# Design review: a minibinder for the eggless MBD domain

The target is the MBD domain of the histone-lysine N-methyltransferase eggless from Drosophila melanogaster.

Target sequence: LDSYSPLAKPLLSGWERLVMRQKTKKSVVYKGPCGKSLRSLAEVHRYLRATENVLNVDNFDFTPDLK

Starting binder sequence: MSKKDRRAIRRAFRIVPASPKESRRIRKIIASMSPKQLRHLARGIRIALRHLGEIRKMSKKERLRQLLNILLSVMPSRKQRRAVRALLN

The two are predicted to dock like this:
């Protein structure tokens, strides 16, 4: 019942959430154990469907805010 | 498979207390994986283990599910994914 938040699941499944800084802008990339990089929820959706993955789009957060 | 990669996989089996039946099935799946897939699996395990404190708070069943999620992320064929998903049921 006291499970992890949906946003923790990719990290516990071997994905890295990277906050990239380019001059004045921050962006988020999820890098998978196979080397795949996902840069938006649209990319996540396509990847999860293609791989029939148990993760879902709600597990990913591309807002670069500190919280 | 490298020594570092084998160590990571063994550590995952210590942390995920699967039944003998579950362990046998997982080992069969791992035996079907290519060397490249095994390197990716080991990498995923090492990344997940950066969060060991959170993993230790999980139930046994949830820890197994996280290991199976890593396997799904590194297995491109439908046959391999079906084998992993059967363990989720």
């Amino acid at each position: 019942l006291d499970s992890y938040s949906p946003l923790a699941k990719p990290l516990l499944s071997g994905w890295e959430r990277l906050v990239m800084r380019q001059k004045t802008k921050k962006s988020v990339v999820y890098k998978g154990p196979c080397g795949k990089s996902l840069r938006s929820l649209a990319e996540v959706h396509r990847y999860l469907r293609a791989t029939e993955n148990v993760l879902n789009v709600d597990n990913f957060d591309f807002t670069p805010d500190l919280k | 498979m490298s020594k570092k990669d084998r160590r990571a996989i063994r550590r995952a089996f210590r942390i995920v207390p699967a039944s003998p039946k579950e362990s046998r099935r997982i080992r069969k799946i791992i035996a079907s994986m290519s060397p490249k897939q095994l390197r990716h699996l080991a990498r995923g395990i090492r990344i997940a283990l950066r969060h060991l404190g959170e993993i230790r708070k999980m139930s046994k069943k949830e820890r197994l599910r996280q290991l199976l999620n890593i396997l799904l992320s590194v297995m491109p064929s439908r046959k391999q994914r079906r084998a992993v998903r059967a363990l989720l049921n």

Nothing here has been measured; structures and outcomes alike are computed predictions.

1. The first mutant puts lysine in place of the binder's Pro17 and Gly53, neither in steady contact with the target, and alanine in place of Leu72, which rests against target Val54 from helix 4. Together these slightly strengthen predicted binding, and the mutant becomes the running best. None of the new residues makes a steady contact, and binder Ser73 loses its hydrogen bonds to the target. In helix 5, however, Arg82 gains a salt bridge to target Glu52 and Arg85 a hydrogen bond to the backbone of target Thr51, which may outweigh the losses.

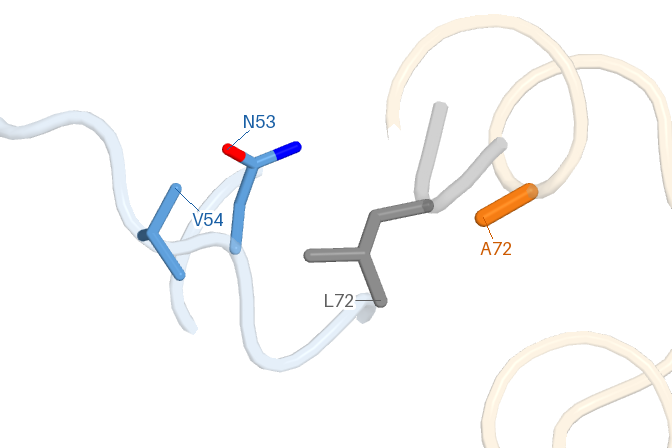
Alanine in place of Leu72 near target Asn53 and Val54, with the old side chain gray, the new one orange and target residues blue. Dashes in these pictures mark polar contacts in a single prediction; the discussion ignores those that don't recur across predictions.

2. The binder is next modified with tyrosine in place of Ala48, a helix 3 residue that only grazes target Leu11, Leu12 and Gly14. Its predicted affinity rises, and the substitution is kept. Tyr48 lies against target Leu12, and binder Ile70 reaches target Gly14, although binder Gln66 loses its hydrogen bond to target Ser13. The ring probably covers hydrophobic surface that a methyl group leaves open.

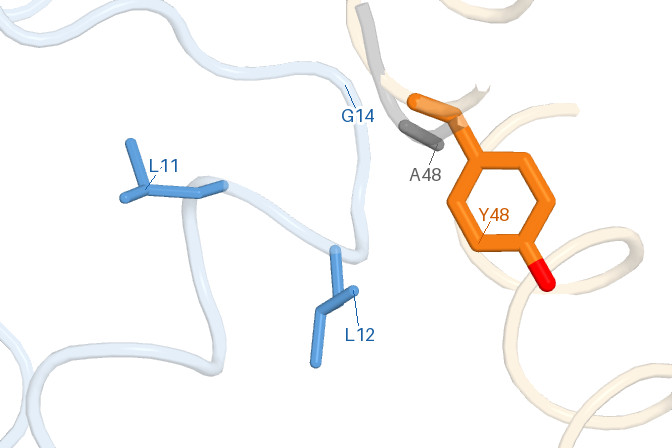
Tyrosine in place of Ala48, with target Leu11, Leu12 and Gly14.

3. This mutant has alanine in place of Ser23 in helix 2, lysine in place of Arg39 in helix 3 and asparagine in place of loop residue Met75. None of the originals steadily touches the target. Given these substitutions, the binder is expected to bind far worse, so the running best stands. The mutant cannot be placed reliably on the target, leaving no contacts to explain the result. Losing the hydrophobic methionine might unsettle the binder's fold, but no substitution is tested alone.

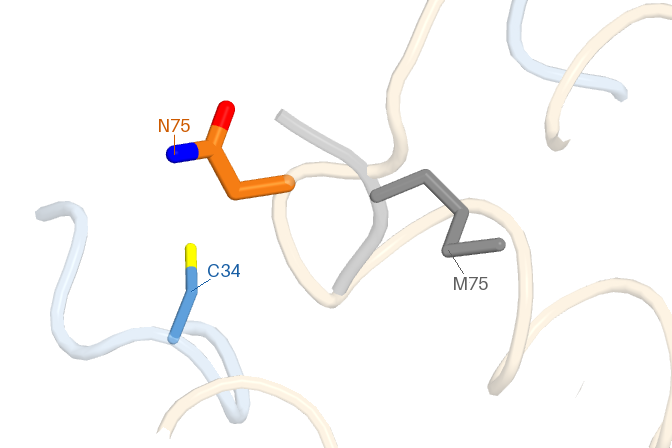
Asparagine in place of Met75, with target Cys34 and the old binder overlaid on the new pose.

4. Leucine goes in place of Gln66, which leans on target Leu12 from helix 4. Modelled with the target, this mutant is seemingly a far weaker binder and is dropped. Leu66 still meets target Leu12, and binder Ile55 joins it, but binder Tyr48 loses its hold there. A branched, nonpolar side chain may rearrange the packing unfavorably where a polar one suits the neighboring target Ser13.

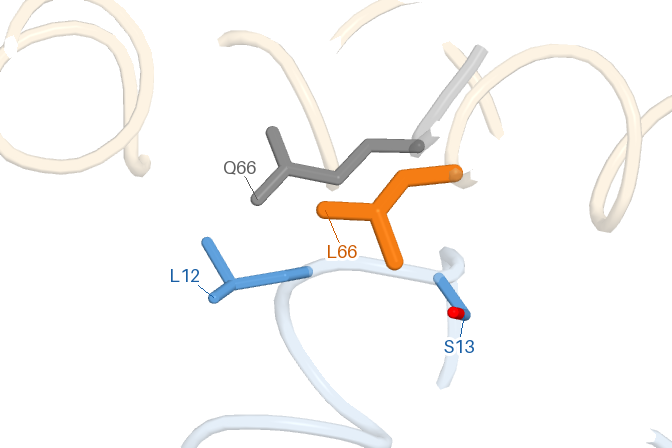
Leucine in place of Gln66, with target Leu12 and Ser13.

5. Here arginine stands in place of Lys4, which has no steady target contact, alanine in place of Tyr48 and histidine in place of Gln66, the latter two originals both touching target Leu12. With these made, predicted recognition continues about unaltered, and the running best stays. Both new interface residues meet Leu12, and His66 hydrogen-bonds to target Ser13. Binder Glu54 and Ile55 gain contacts, while Arg43 loses its salt bridge to target Glu16. The histidine's polar contact may offset the missing tyrosine.

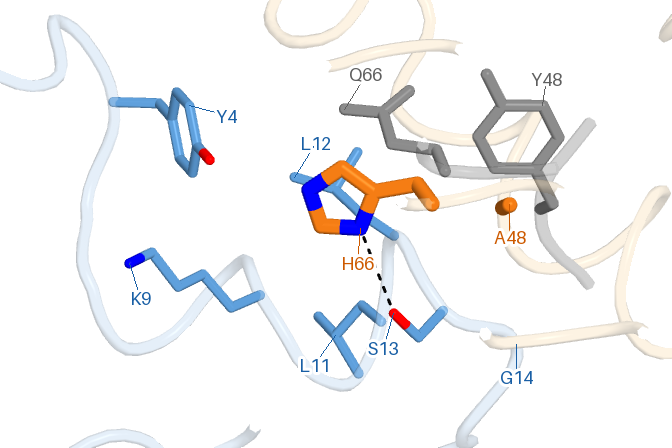
Histidine in place of Gln66 and alanine in place of Tyr48, with target residues including Leu11, Leu12 and Ser13.

6. Alanine in place of Tyr48 now comes with asparagine in place of His40, a helix 3 residue lying against target Pro33 and Cys34. The pair looks like a non-event for predicted binding and is not kept. Asn40 retains both contacts, Ala48 touches target Leu12, and binder Gln66 trades Leu12 for a hydrogen bond to target Ser13. That bond may again compensate, so the tyrosine's advantage seems to depend on its surroundings.

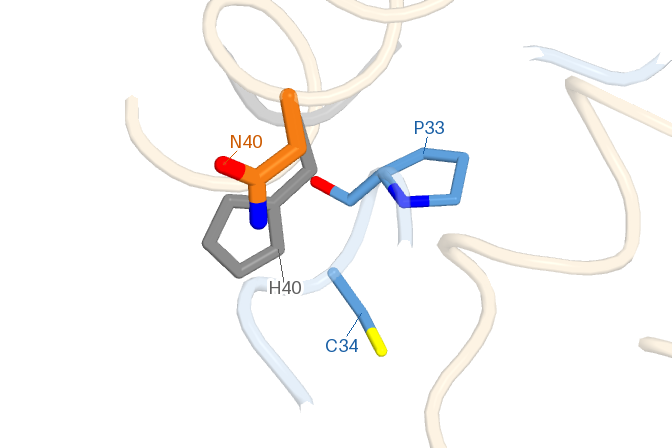
Asparagine in place of His40, with target Pro33 and Cys34.

7. This mutant carries valine in place of Lys57, which brushes target Tyr4 from helix 3, and leucine in place of Arg78, which forms a salt bridge with target Glu52 from helix 5. The pair strengthens predicted binding and enters the running best. Val57 remains marginal, whereas Leu78 sits against target Thr51 and Glu52, and binder Arg81 gains contact with Thr51. With binder Arg82 already pairing with Glu52, nonpolar packing may be worth more here than another charge.

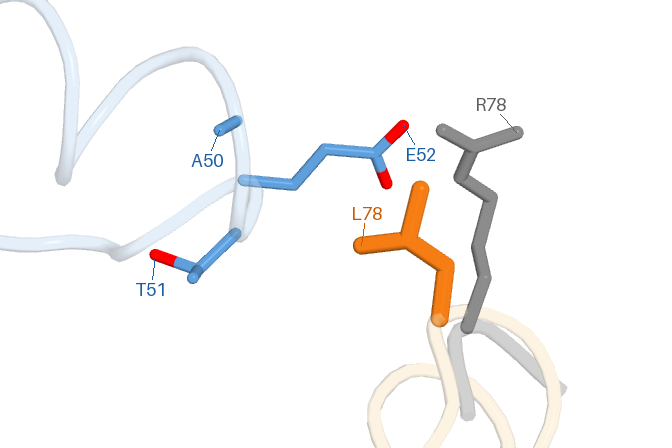
Leucine in place of Arg78, with target Ala50, Thr51 and Glu52.

8. Helix 3 is modified with methionine in place of His40, which contacts target Pro33 and Cys34, and histidine in place of Ile47, which contacts target Gly14 and Glu16. Predicted affinity holds roughly steady, and neither is carried forward. Met40 touches only Cys34. His47 keeps the isoleucine's contacts and hydrogen-bonds to Glu16, but binder Arg43 loses its salt bridge to that glutamate, so one polar interaction may simply replace another.

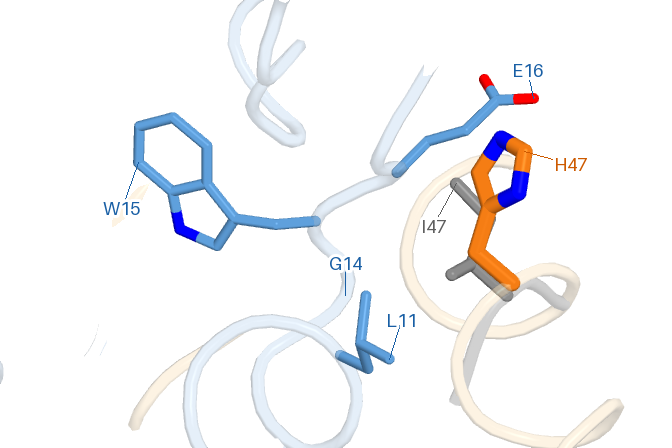
Histidine in place of Ile47, with target Leu11, Gly14, Trp15 and Glu16.

9. Asparagine goes in place of Ile47, still against target Gly14 and Glu16, and lysine in place of Arg65, a helix 4 residue without steady target contact. Given both, the binder is expected to bind better, and it becomes the running best. Asn47 preserves the packing and adds a hydrogen bond to the Gly14 backbone, while binder Arg43 settles against target Pro33. Lys65 makes no steady contact. The likelier contributor is the short amide, which suits the accessible backbone of a glycine.

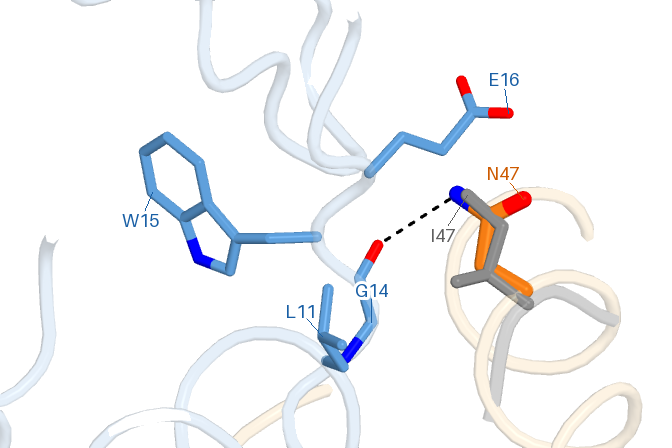
Asparagine in place of Ile47, with target Leu11, Gly14, Trp15 and Glu16.

10. Lysine returns in place of Val57, which only skims target Tyr4. The modelled mutant is seemingly little different as a binder, so valine stays. Lys57 is just as peripheral, and some contacts lapse without evident cost, including binder Arg50's salt bridge to target Glu16. This points to Leu78 as the main source of the gain in mutant 7.

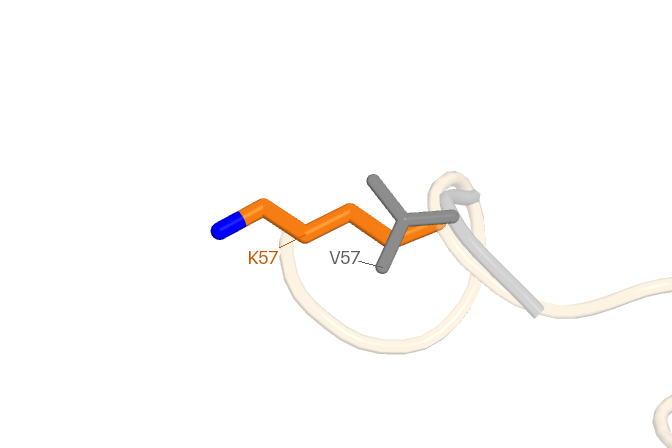
Lysine in place of Val57, with no target residue near enough to draw.

11. This mutant has leucine in place of Ile26, a helix 2 residue with no steady target contact, and isoleucine in place of Asn47, which hydrogen-bonds to target Gly14. With these made, predicted recognition deteriorates, and the running best is retained. Leu26 stays off the interface. Ile47 touches target Gly14 and Glu16, but its side chain cannot form the hydrogen bond, and binder Arg43 no longer rests on target Pro33. This supports the case for asparagine, although an effect of Leu26 is not excluded.

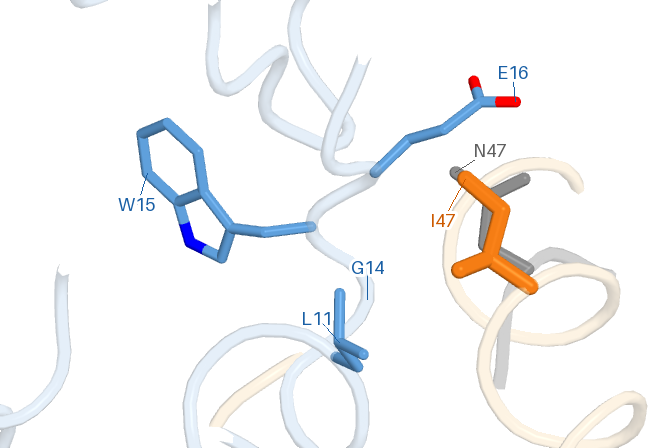
Isoleucine in place of Asn47, with target Leu11, Gly14, Trp15 and Glu16.

12. Lysine goes in place of both Arg7, off the interface in helix 1, and Val57, at the edge of target Tyr4, with isoleucine in place of Val74, which grazes target Pro33 from helix 4. The set reads as a loss for predicted binding and is discarded. Neither lysine makes a steady contact. Ile74 now presses on Pro33, but binder Asn47 loses contact with target Glu16, and binder His51 with target Leu12. The extra bulk may nudge helix 3 out of position.

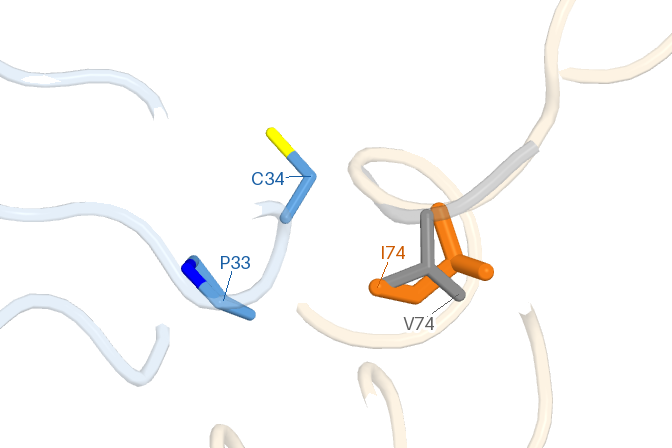
Isoleucine in place of Val74, with target Pro33 and Cys34.

13. Lysine in place of Val57 and isoleucine in place of Val74, both at lightly touching positions, now accompany aspartate in place of Pro20, off the interface in helix 2. The combination weakens predicted binding, and the running best stands. Asp20 and Lys57 make no steady contact. Again Ile74 meets target Pro33 while binder Asn47 loses target Glu16. Since Lys57 alone is about neutral, Ile74 is the likeliest cause in both mutants.

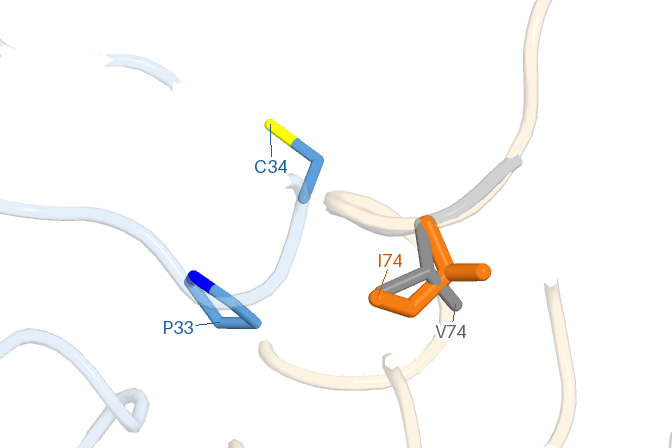
Isoleucine in place of Val74 in the Asp20 mutant, with target Pro33 and Cys34.

14. The binder is modified with valine in place of His51 in helix 3, glutamine in place of loop residue Met58 and proline in place of Arg81 in helix 5. On the target, the histidine touches Leu11 and Leu12, the methionine Ser3 and Leu12, and the arginine Thr51. Predicted affinity holds about steady, and the mutant is not adopted. Val51 keeps both leucines, Gln58 and Pro81 make no steady contact, and the pose shifts. Binder Ile55 reaches target Leu1 and Ser3, and binder Val57 reaches target Leu12, perhaps balancing these losses and others at target Glu16 and Pro33.

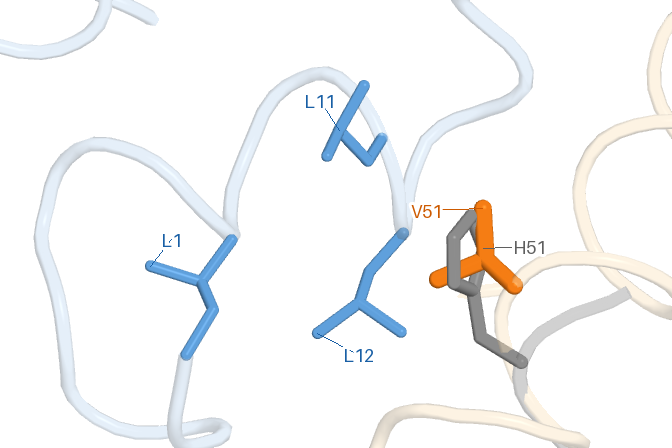
Valine in place of His51, with target Leu1, Leu11 and Leu12.

The best design overall is mutant 9, which carries Lys17, Asn47, Tyr48, Lys53, Val57, Lys65, Ala72 and Leu78. It is predicted to bind far better than the starting design, with moderate confidence in the modelled interface.

Final binder sequence: MSKKDRRAIRRAFRIVKASPKESRRIRKIIASMSPKQLRHLARGIRNYLRHLKEIRVMSKKERLKQLLNILASVMPSLKQRRAVRALLN

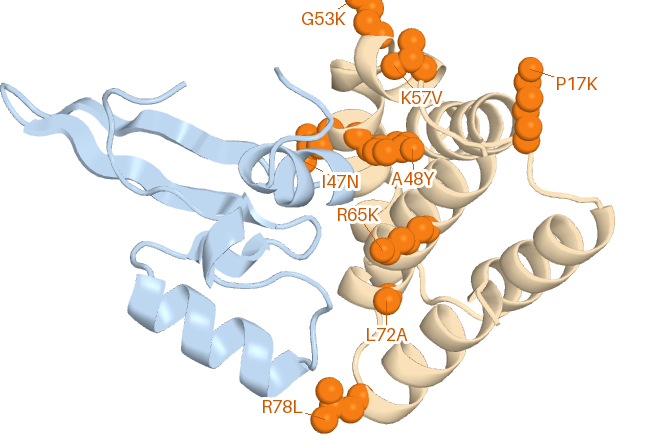
The final complex, with the target pale blue, the binder pale orange and side chains that differ from the start as orange spheres.

The predictions favor a binder that surrounds target Leu12, here with Tyr48, His51, Met58 and Gln66. An aromatic ring at binder position 48 helps on its own, though alanine does about as well in some combinations. At position 47 they favor a short amide that reaches the backbone of target Gly14, with binder Ile70 packed alongside and Arg50 near target Glu16. In helix 5 they favor leucine at 78 against target Thr51 and Glu52, with Arg82 supplying the salt bridge. Binder positions 40, 51 and 57 appear tolerant. The predictions argue against leucine at 66, where polar glutamine or histidine is accepted, and probably against enlarging Val74 beside target Pro33. They also disfavor Ala23, Lys39 and Asn75 together, even though the residues these replace make no steady contact with the target.